Side-chain replacements in a minibinder against a winged helix-turn-helix transcriptional regulator

The binder covers a largely helical surface of a winged helix-turn-helix transcriptional regulator, where nonpolar side chains are bordered by lysines and arginines. All structures and binding effects here are model predictions, and experiments might show otherwise.

Target sequence: MAVTGTEVRGRILDAITSKPGIHMRELGRTVVLSLSGVAHHLHVLEEEGLVVGLSDGYYRRFFPSHLVLKPEARRLDNADRQLLAECRRTPSLAIILSLAVDGPLTHREIGHRLRKSKGTVSYHLSRLVDAGLVNMDRGSAEGTYALADPKRAVSVLVTFSTSLRDRLDGFARLWLALRP

Starting binder sequence: MTPEEEMARKAEALYRRIVAEMRAAAGEDDPEAEAEVREILDNYYGIVRAGLKFYPDDPAVYAMMDI

The binder has 67 residues in three helices, the second of which supplies most contacts. Each candidate is made from, and compared with, the best design so far, called the reference. Replacements always refer to binder residues.

Candidate 1 combines p.Asn43Phe and p.Tyr55Phe. Asn43, in helix 2, hydrogen-bonds to the backbone of target Thr90 and touches Leu93 and Leu97. Tyr55, in the following loop, bonds to the backbone of target Lys151 and lies against Val154 and Ser155. Predicted binding is weaker. Both phenylalanines find packing partners, but both hydrogen bonds disappear, as do several distant contacts with target Trp175. Nonpolar contact may not repay the lost polar anchoring.

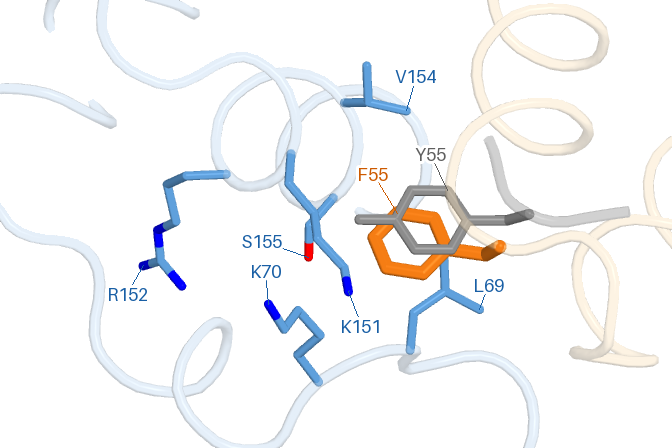
Binder p.Tyr55Phe near target Leu69, Lys151, Val154 and Ser155, with the old side chain gray, the new one orange and target residues blue. Here and below, any dashes link polar atoms that lie close in one sampled model; the discussion ignores those that don't recur across predictions.

Candidate 2 carries p.Glu28Asp and p.Ile67Val. Glu28, in the first loop, forms a salt bridge with target Arg179, while the terminal Ile67 has no lasting contact. The candidate scores level with the reference. The shorter Asp28 loses the bridge, but the binder's Ala25 backbone bonds to Arg179 and Val67 reaches target Leu164, so gains may offset the loss.

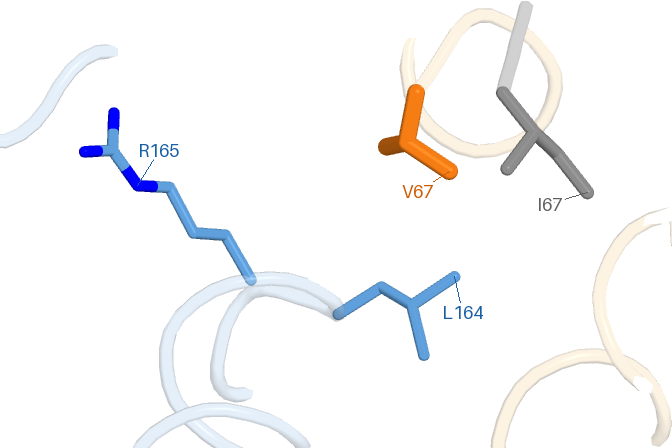
Binder p.Ile67Val with target Leu164 and Arg165.

Candidate 3 pairs p.Phe54Leu with p.Ala60Tyr. Phe54 ends helix 2 against target Ala100, Pro150, Lys151 and Val154, and Ala60, in helix 3, grazes Val158. The pair is predicted to be tolerated, without gain. Leu54 gives up Ala100, while Tyr60 meets target Pro20, Phe63 and Val158. Shrinking one nonpolar contact and enlarging another possibly cancel out.

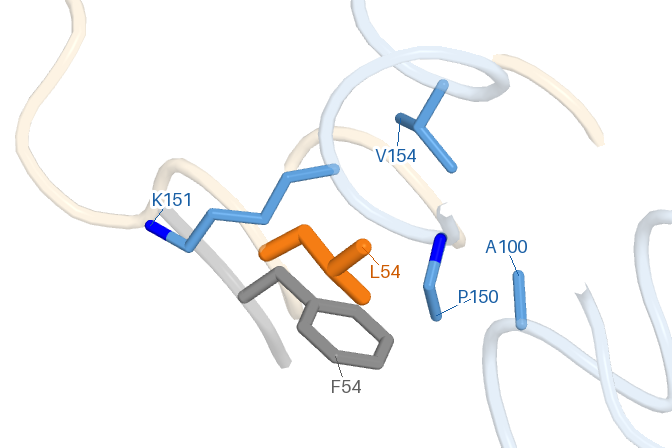
Binder p.Phe54Leu with target Ala100, Pro150, Lys151 and Val154.

Candidate 4 alters helix 3 through p.Ala60Ile and p.Met64Leu. Ala60 only skims target Val158, and Met64 rests on Val158 and Ser161. This candidate comes out ahead in the prediction and becomes the reference. Ile60 contacts target Phe63, Leu67, Val158 and Thr159, while Leu64 keeps only Val158. Nearby, binder Asp58 gains a salt bridge with target Arg74, and binder Pro59 meets Leu69. A branched side chain plausibly fills space that alanine leaves empty, although neither replacement is tested alone.

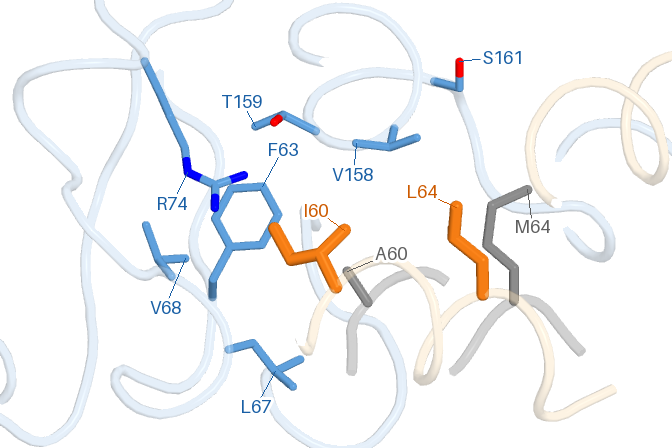
Binder p.Ala60Ile and p.Met64Leu with target Phe63, Leu67, Val158, Thr159 and Ser161.

Candidate 5 introduces p.Glu39Asp and p.Val48Phe in helix 2. Glu39 forms a salt bridge with target Lys116, and Val48 has no persistent target partner. The combination is predicted to be advantageous, and both replacements are carried forward. Asp39 keeps the bridge, and Phe48 likewise stays clear of the target. Binder Glu36 gains a hydrogen bond to target Thr90, while binder Lys53 loses one to the Ala100 backbone. These small shifts do not clearly explain the gain.

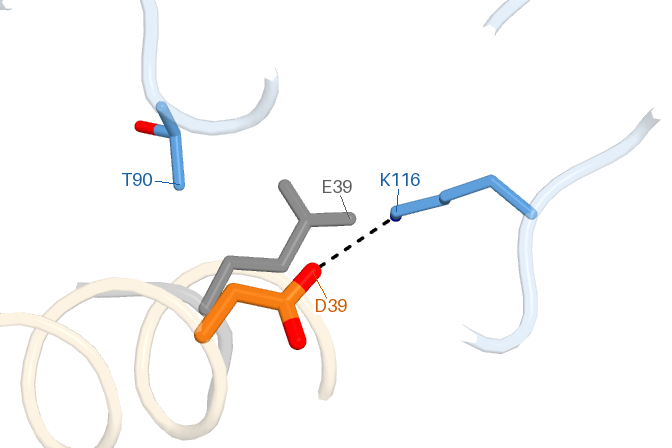
Binder p.Glu39Asp with target Thr90 and Lys116.

In candidate 6, p.Leu14Lys accompanies p.Ala63Val. Leu14, in helix 1, brushes target Leu164 and Leu168, and Ala63, in helix 3, touches Leu67. Predicted binding is much weaker. Lys14 holds no target contact, Val63 adds target Pro20, and the bond from binder Glu36 to Thr90 is lost. The contacts hardly account for so large a drop, though a charge beside nonpolar residues could disturb the binder's own packing.

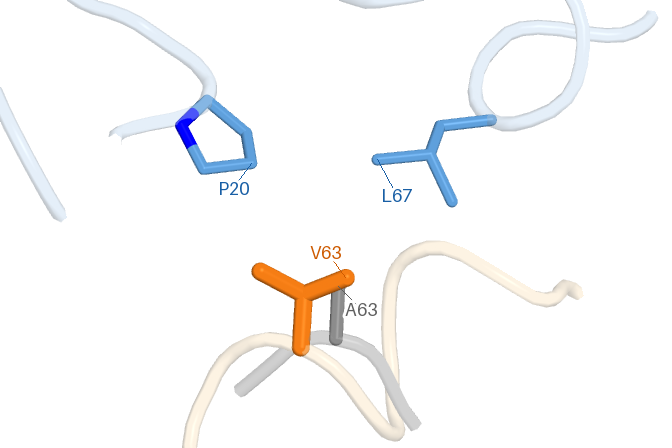
Binder p.Ala63Val with target Pro20 and Leu67.

Candidate 7 shortens two helix 2 side chains with p.Glu36Thr and p.Leu41Ala. Glu36 bonds to target Thr90 and lies against Phe171, whereas Leu41 is only marginally in touch with Leu164 and Leu168. The prediction is essentially unchanged. Thr36 retains Phe171 without the hydrogen bond, and Ala41 remains marginal. Binder Leu14 now settles against target Leu164, Arg165 and Leu168, perhaps compensating.

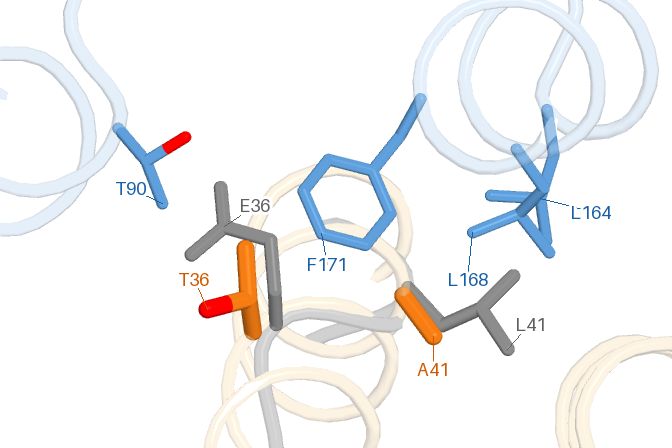
Binder p.Glu36Thr and p.Leu41Ala with target Thr90, Leu164, Leu168 and Phe171.

Candidate 8 joins p.Asn43Phe to p.Tyr55Trp. In the reference, Asn43 bonds to the target's Thr90 backbone beside Leu93, Ala94 and Leu97, and Tyr55 bonds to the Lys151 backbone. The candidate scores far below the reference. Phe43 touches only Leu93, and Trp55 adds target Pro71 but makes no hydrogen bond. Binder Asp39 also loses its salt bridge. The larger rings may displace helix 2 as well as remove its polar anchors.

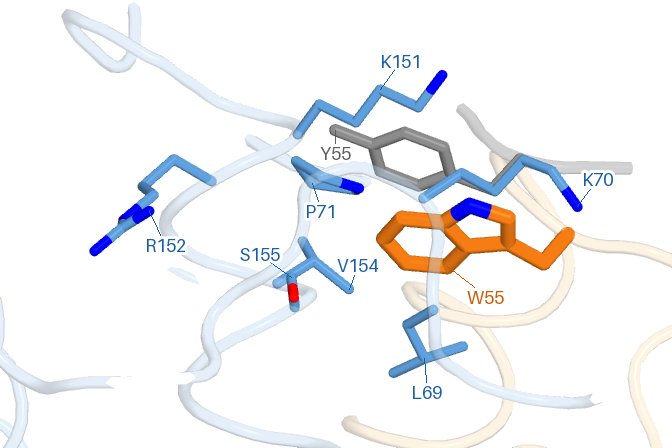
Binder p.Tyr55Trp with target Pro71, Lys151, Val154 and Ser155.

Candidate 9 changes two neighbors, with p.Phe54Tyr and p.Tyr55Asn. Both original rings lie on target Lys151 and Val154, with Phe54 also covering Ala100 and Pro150, and Tyr55 supplying its backbone bond. Predicted binding holds steady. Asn55 keeps only faint contact, but Tyr54 preserves its packing and adds a hydrogen bond to the target's Ala100 backbone, as does binder Lys53. These bonds may make up for the lost ring.

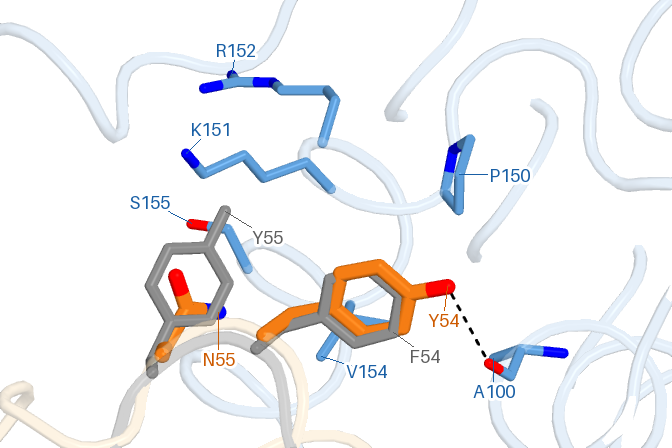
Binder p.Phe54Tyr and p.Tyr55Asn with target Ala100, Pro150, Lys151, Val154 and Ser155.

Candidate 10 contains p.Tyr55Lys and p.Pro59Leu. Tyr55 sits on target Lys151, Val154 and Ser155, and Pro59 starts helix 3 against Leu67 and Leu69. The pair is predicted to impair binding. Lys55 finds no stable partner, Leu59 keeps only Leu67, and binder Asp58 loses its bridge to Arg74. A positive charge probably suits the surroundings of target Lys151 and Arg152 poorly, and removing proline may loosen the start of the helix.

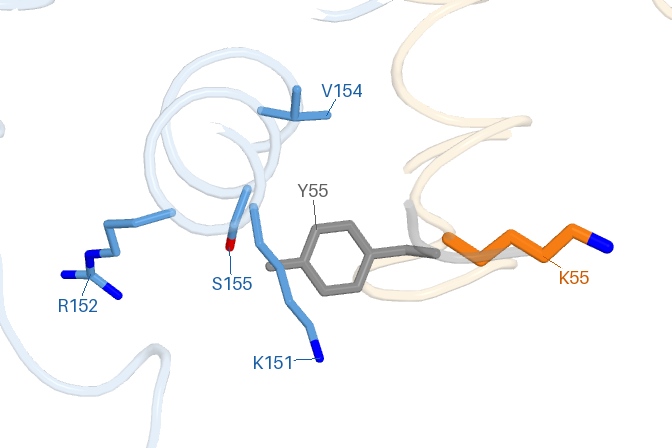
Binder p.Tyr55Lys with target Lys151, Arg152, Val154 and Ser155.

Candidate 11 brings together p.Asp30Leu and p.Ile47Leu. Asp30, in the first loop, hydrogen-bonds to target Trp175, and Ile47, in helix 2, contacts Leu97, Leu157, Val158 and Ser161. It comes out even in the prediction. Leu30 trades the bond for packing against Trp175, and Leu47 keeps the same partners. The patch under position 47 apparently accepts either of these similarly sized nonpolar shapes.

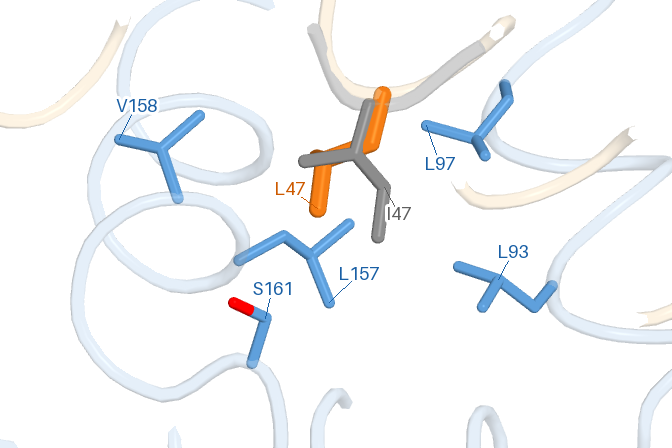
Binder p.Ile47Leu with target Leu97, Leu157, Val158 and Ser161.

Candidate 12 combines p.Asp39Trp and p.Phe54Tyr. Asp39 pairs with target Lys116, and Phe54 covers Ala100, Pro150, Lys151 and Val154. The candidate comes out behind in the prediction. Trp39 bonds to target Thr90 and touches Ala94, but the salt bridge is gone, along with the hydrogen bonds of binder Asp30 and Glu36. Tyr54 again bonds to the Ala100 backbone. Since candidate 9 accommodates that tyrosine, exchanging an acid for a bulky ring is the likelier cause.

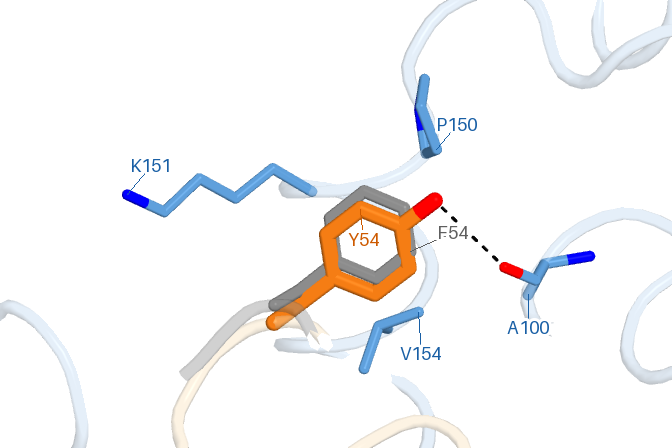
Binder p.Phe54Tyr with target Ala100, Pro150, Lys151 and Val154.

Candidate 13 has p.Asn43Asp and p.Lys53Gly, both in helix 2. Asn43 and Lys53 hydrogen-bond to the target backbone at Thr90 and Val101, respectively. The replacements are predicted to be severely damaging. No reliable bound arrangement emerges, so new contacts cannot be assigned. Aspartate lacks asparagine's hydrogen-bond donor and would put a charge beside leucines, while glycine removes a side chain and tends to destabilize helices. Either could contribute.

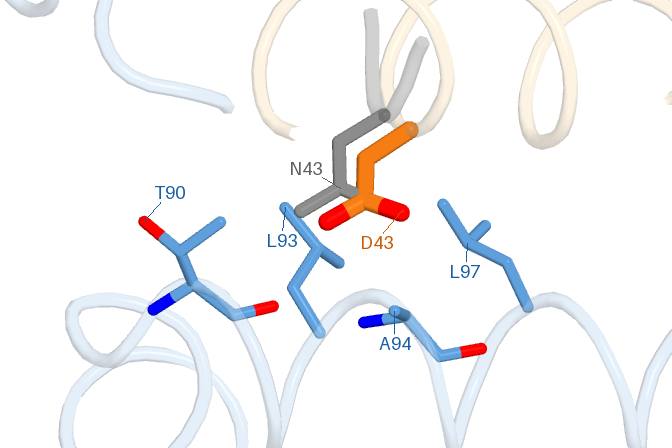
Binder p.Asn43Asp overlaid on the reference pose, with target Thr90, Leu93, Ala94 and Leu97.

Candidate 14 makes the replacements p.Asp58Glu and p.Ile60Pro. Asp58, just before helix 3, pairs with target Arg74, and Ile60 contacts Phe63, Val158 and Thr159. It scores below the reference. Glu58 touches target Leu69 without a salt bridge, and Pro60 moves to Leu67 and Leu69, which binder Pro59 vacates. Consecutive prolines may reshape the start of the helix, drawing position 60 away from its patch.

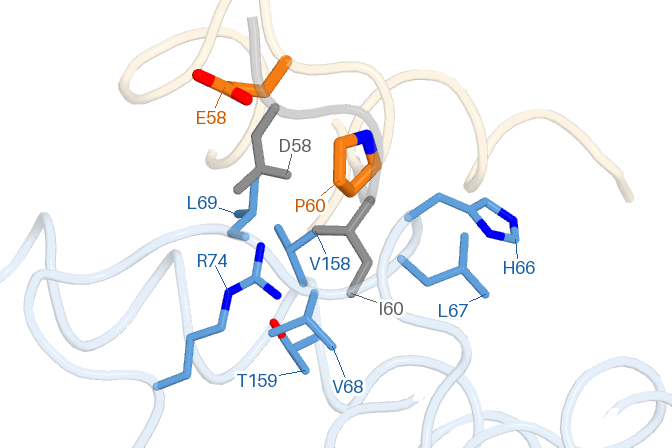
Binder p.Asp58Glu and p.Ile60Pro with target Leu67, Leu69, Arg74, Val158 and Thr159.

Candidate 15 couples p.Ile18Phe with p.Tyr55Phe. Ile18, in helix 1, rests on target Leu168, and Tyr55 both bonds to and lies against Lys151. Predicted binding is about the same. Phe18 extends to target Ala172, and Phe55 keeps Lys151, Val154 and Ser155 without the hydrogen bond. The hydroxyl thus seems dispensable here, which points to position 43 in candidate 1, unless added helix 1 packing masks a cost.

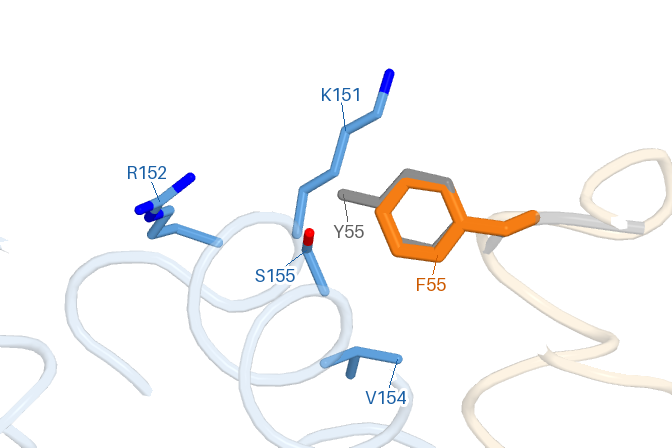
Binder p.Tyr55Phe with target Lys151, Val154 and Ser155.

Candidate 16 carries p.Ala50Pro and p.Tyr55Arg. Ala50, within helix 2, touches target Val154, as does Tyr55 alongside its bond to Lys151. The candidate falls far behind in the prediction. Its placement on the target is too uncertain to give contacts. Proline probably distorts the main binding helix, and arginine would bring positive charge near target Lys151, but their effects cannot be separated.

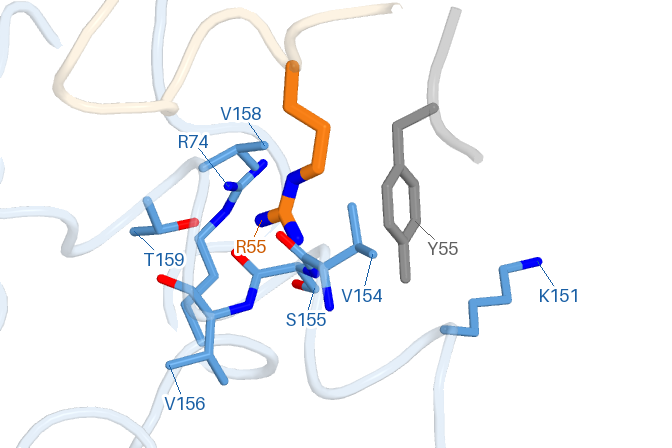
Binder p.Tyr55Arg overlaid on the reference pose, with target Arg74, Lys151, Val154 and Ser155.

The best design overall is candidate 5, which carries p.Glu39Asp, p.Val48Phe, p.Ala60Ile and p.Met64Leu. It scores far above the starting binder, with a confidently predicted interface.

Final binder sequence: MTPEEEMARKAEALYRRIVAEMRAAAGEDDPEAEAEVRDILDNYYGIFRAGLKFYPDDPIVYALMDI

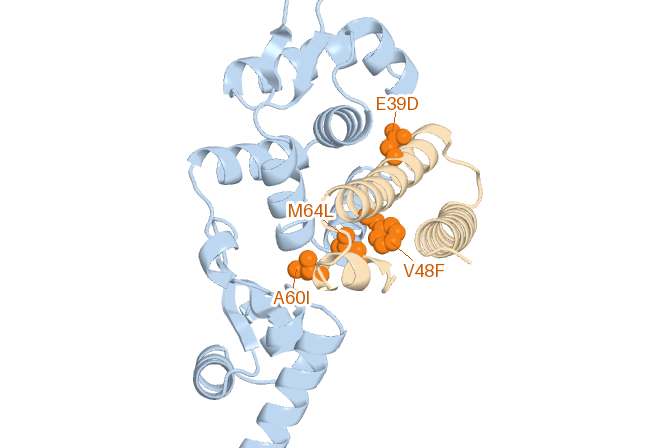
The final complex, with the target pale blue, the binder pale orange and side chains that differ from the start as orange spheres.

For this target, the predictions favor a nonpolar binding face held by a few polar contacts. Binder Ile18, Met22, Val37, Ile40 and Tyr44 cover the target stretch from Leu164 to Trp175. Position 47 accepts isoleucine or leucine against target Leu97 and Val158, and position 54 accepts phenylalanine, tyrosine or leucine beside Pro150 and Val154. Isoleucine at 60, introduced with Leu64, reaches target Phe63, Val158 and Thr159. The favored polar residues are asparagine at 43, bonded to the Thr90 backbone, and acids at 39 and 58, facing target Lys116 and Arg74. Tyrosine suits position 55, although phenylalanine and asparagine are tolerated in some combinations.

Because every replacement is tested in a pair, the cautions are inferences. The predictions disfavor phenylalanine or aspartate at 43, tryptophan at 39 or 55, positive charge at 14 or 55, and proline at 50 or 60, and they favor keeping Lys53, Pro59 and Ala63.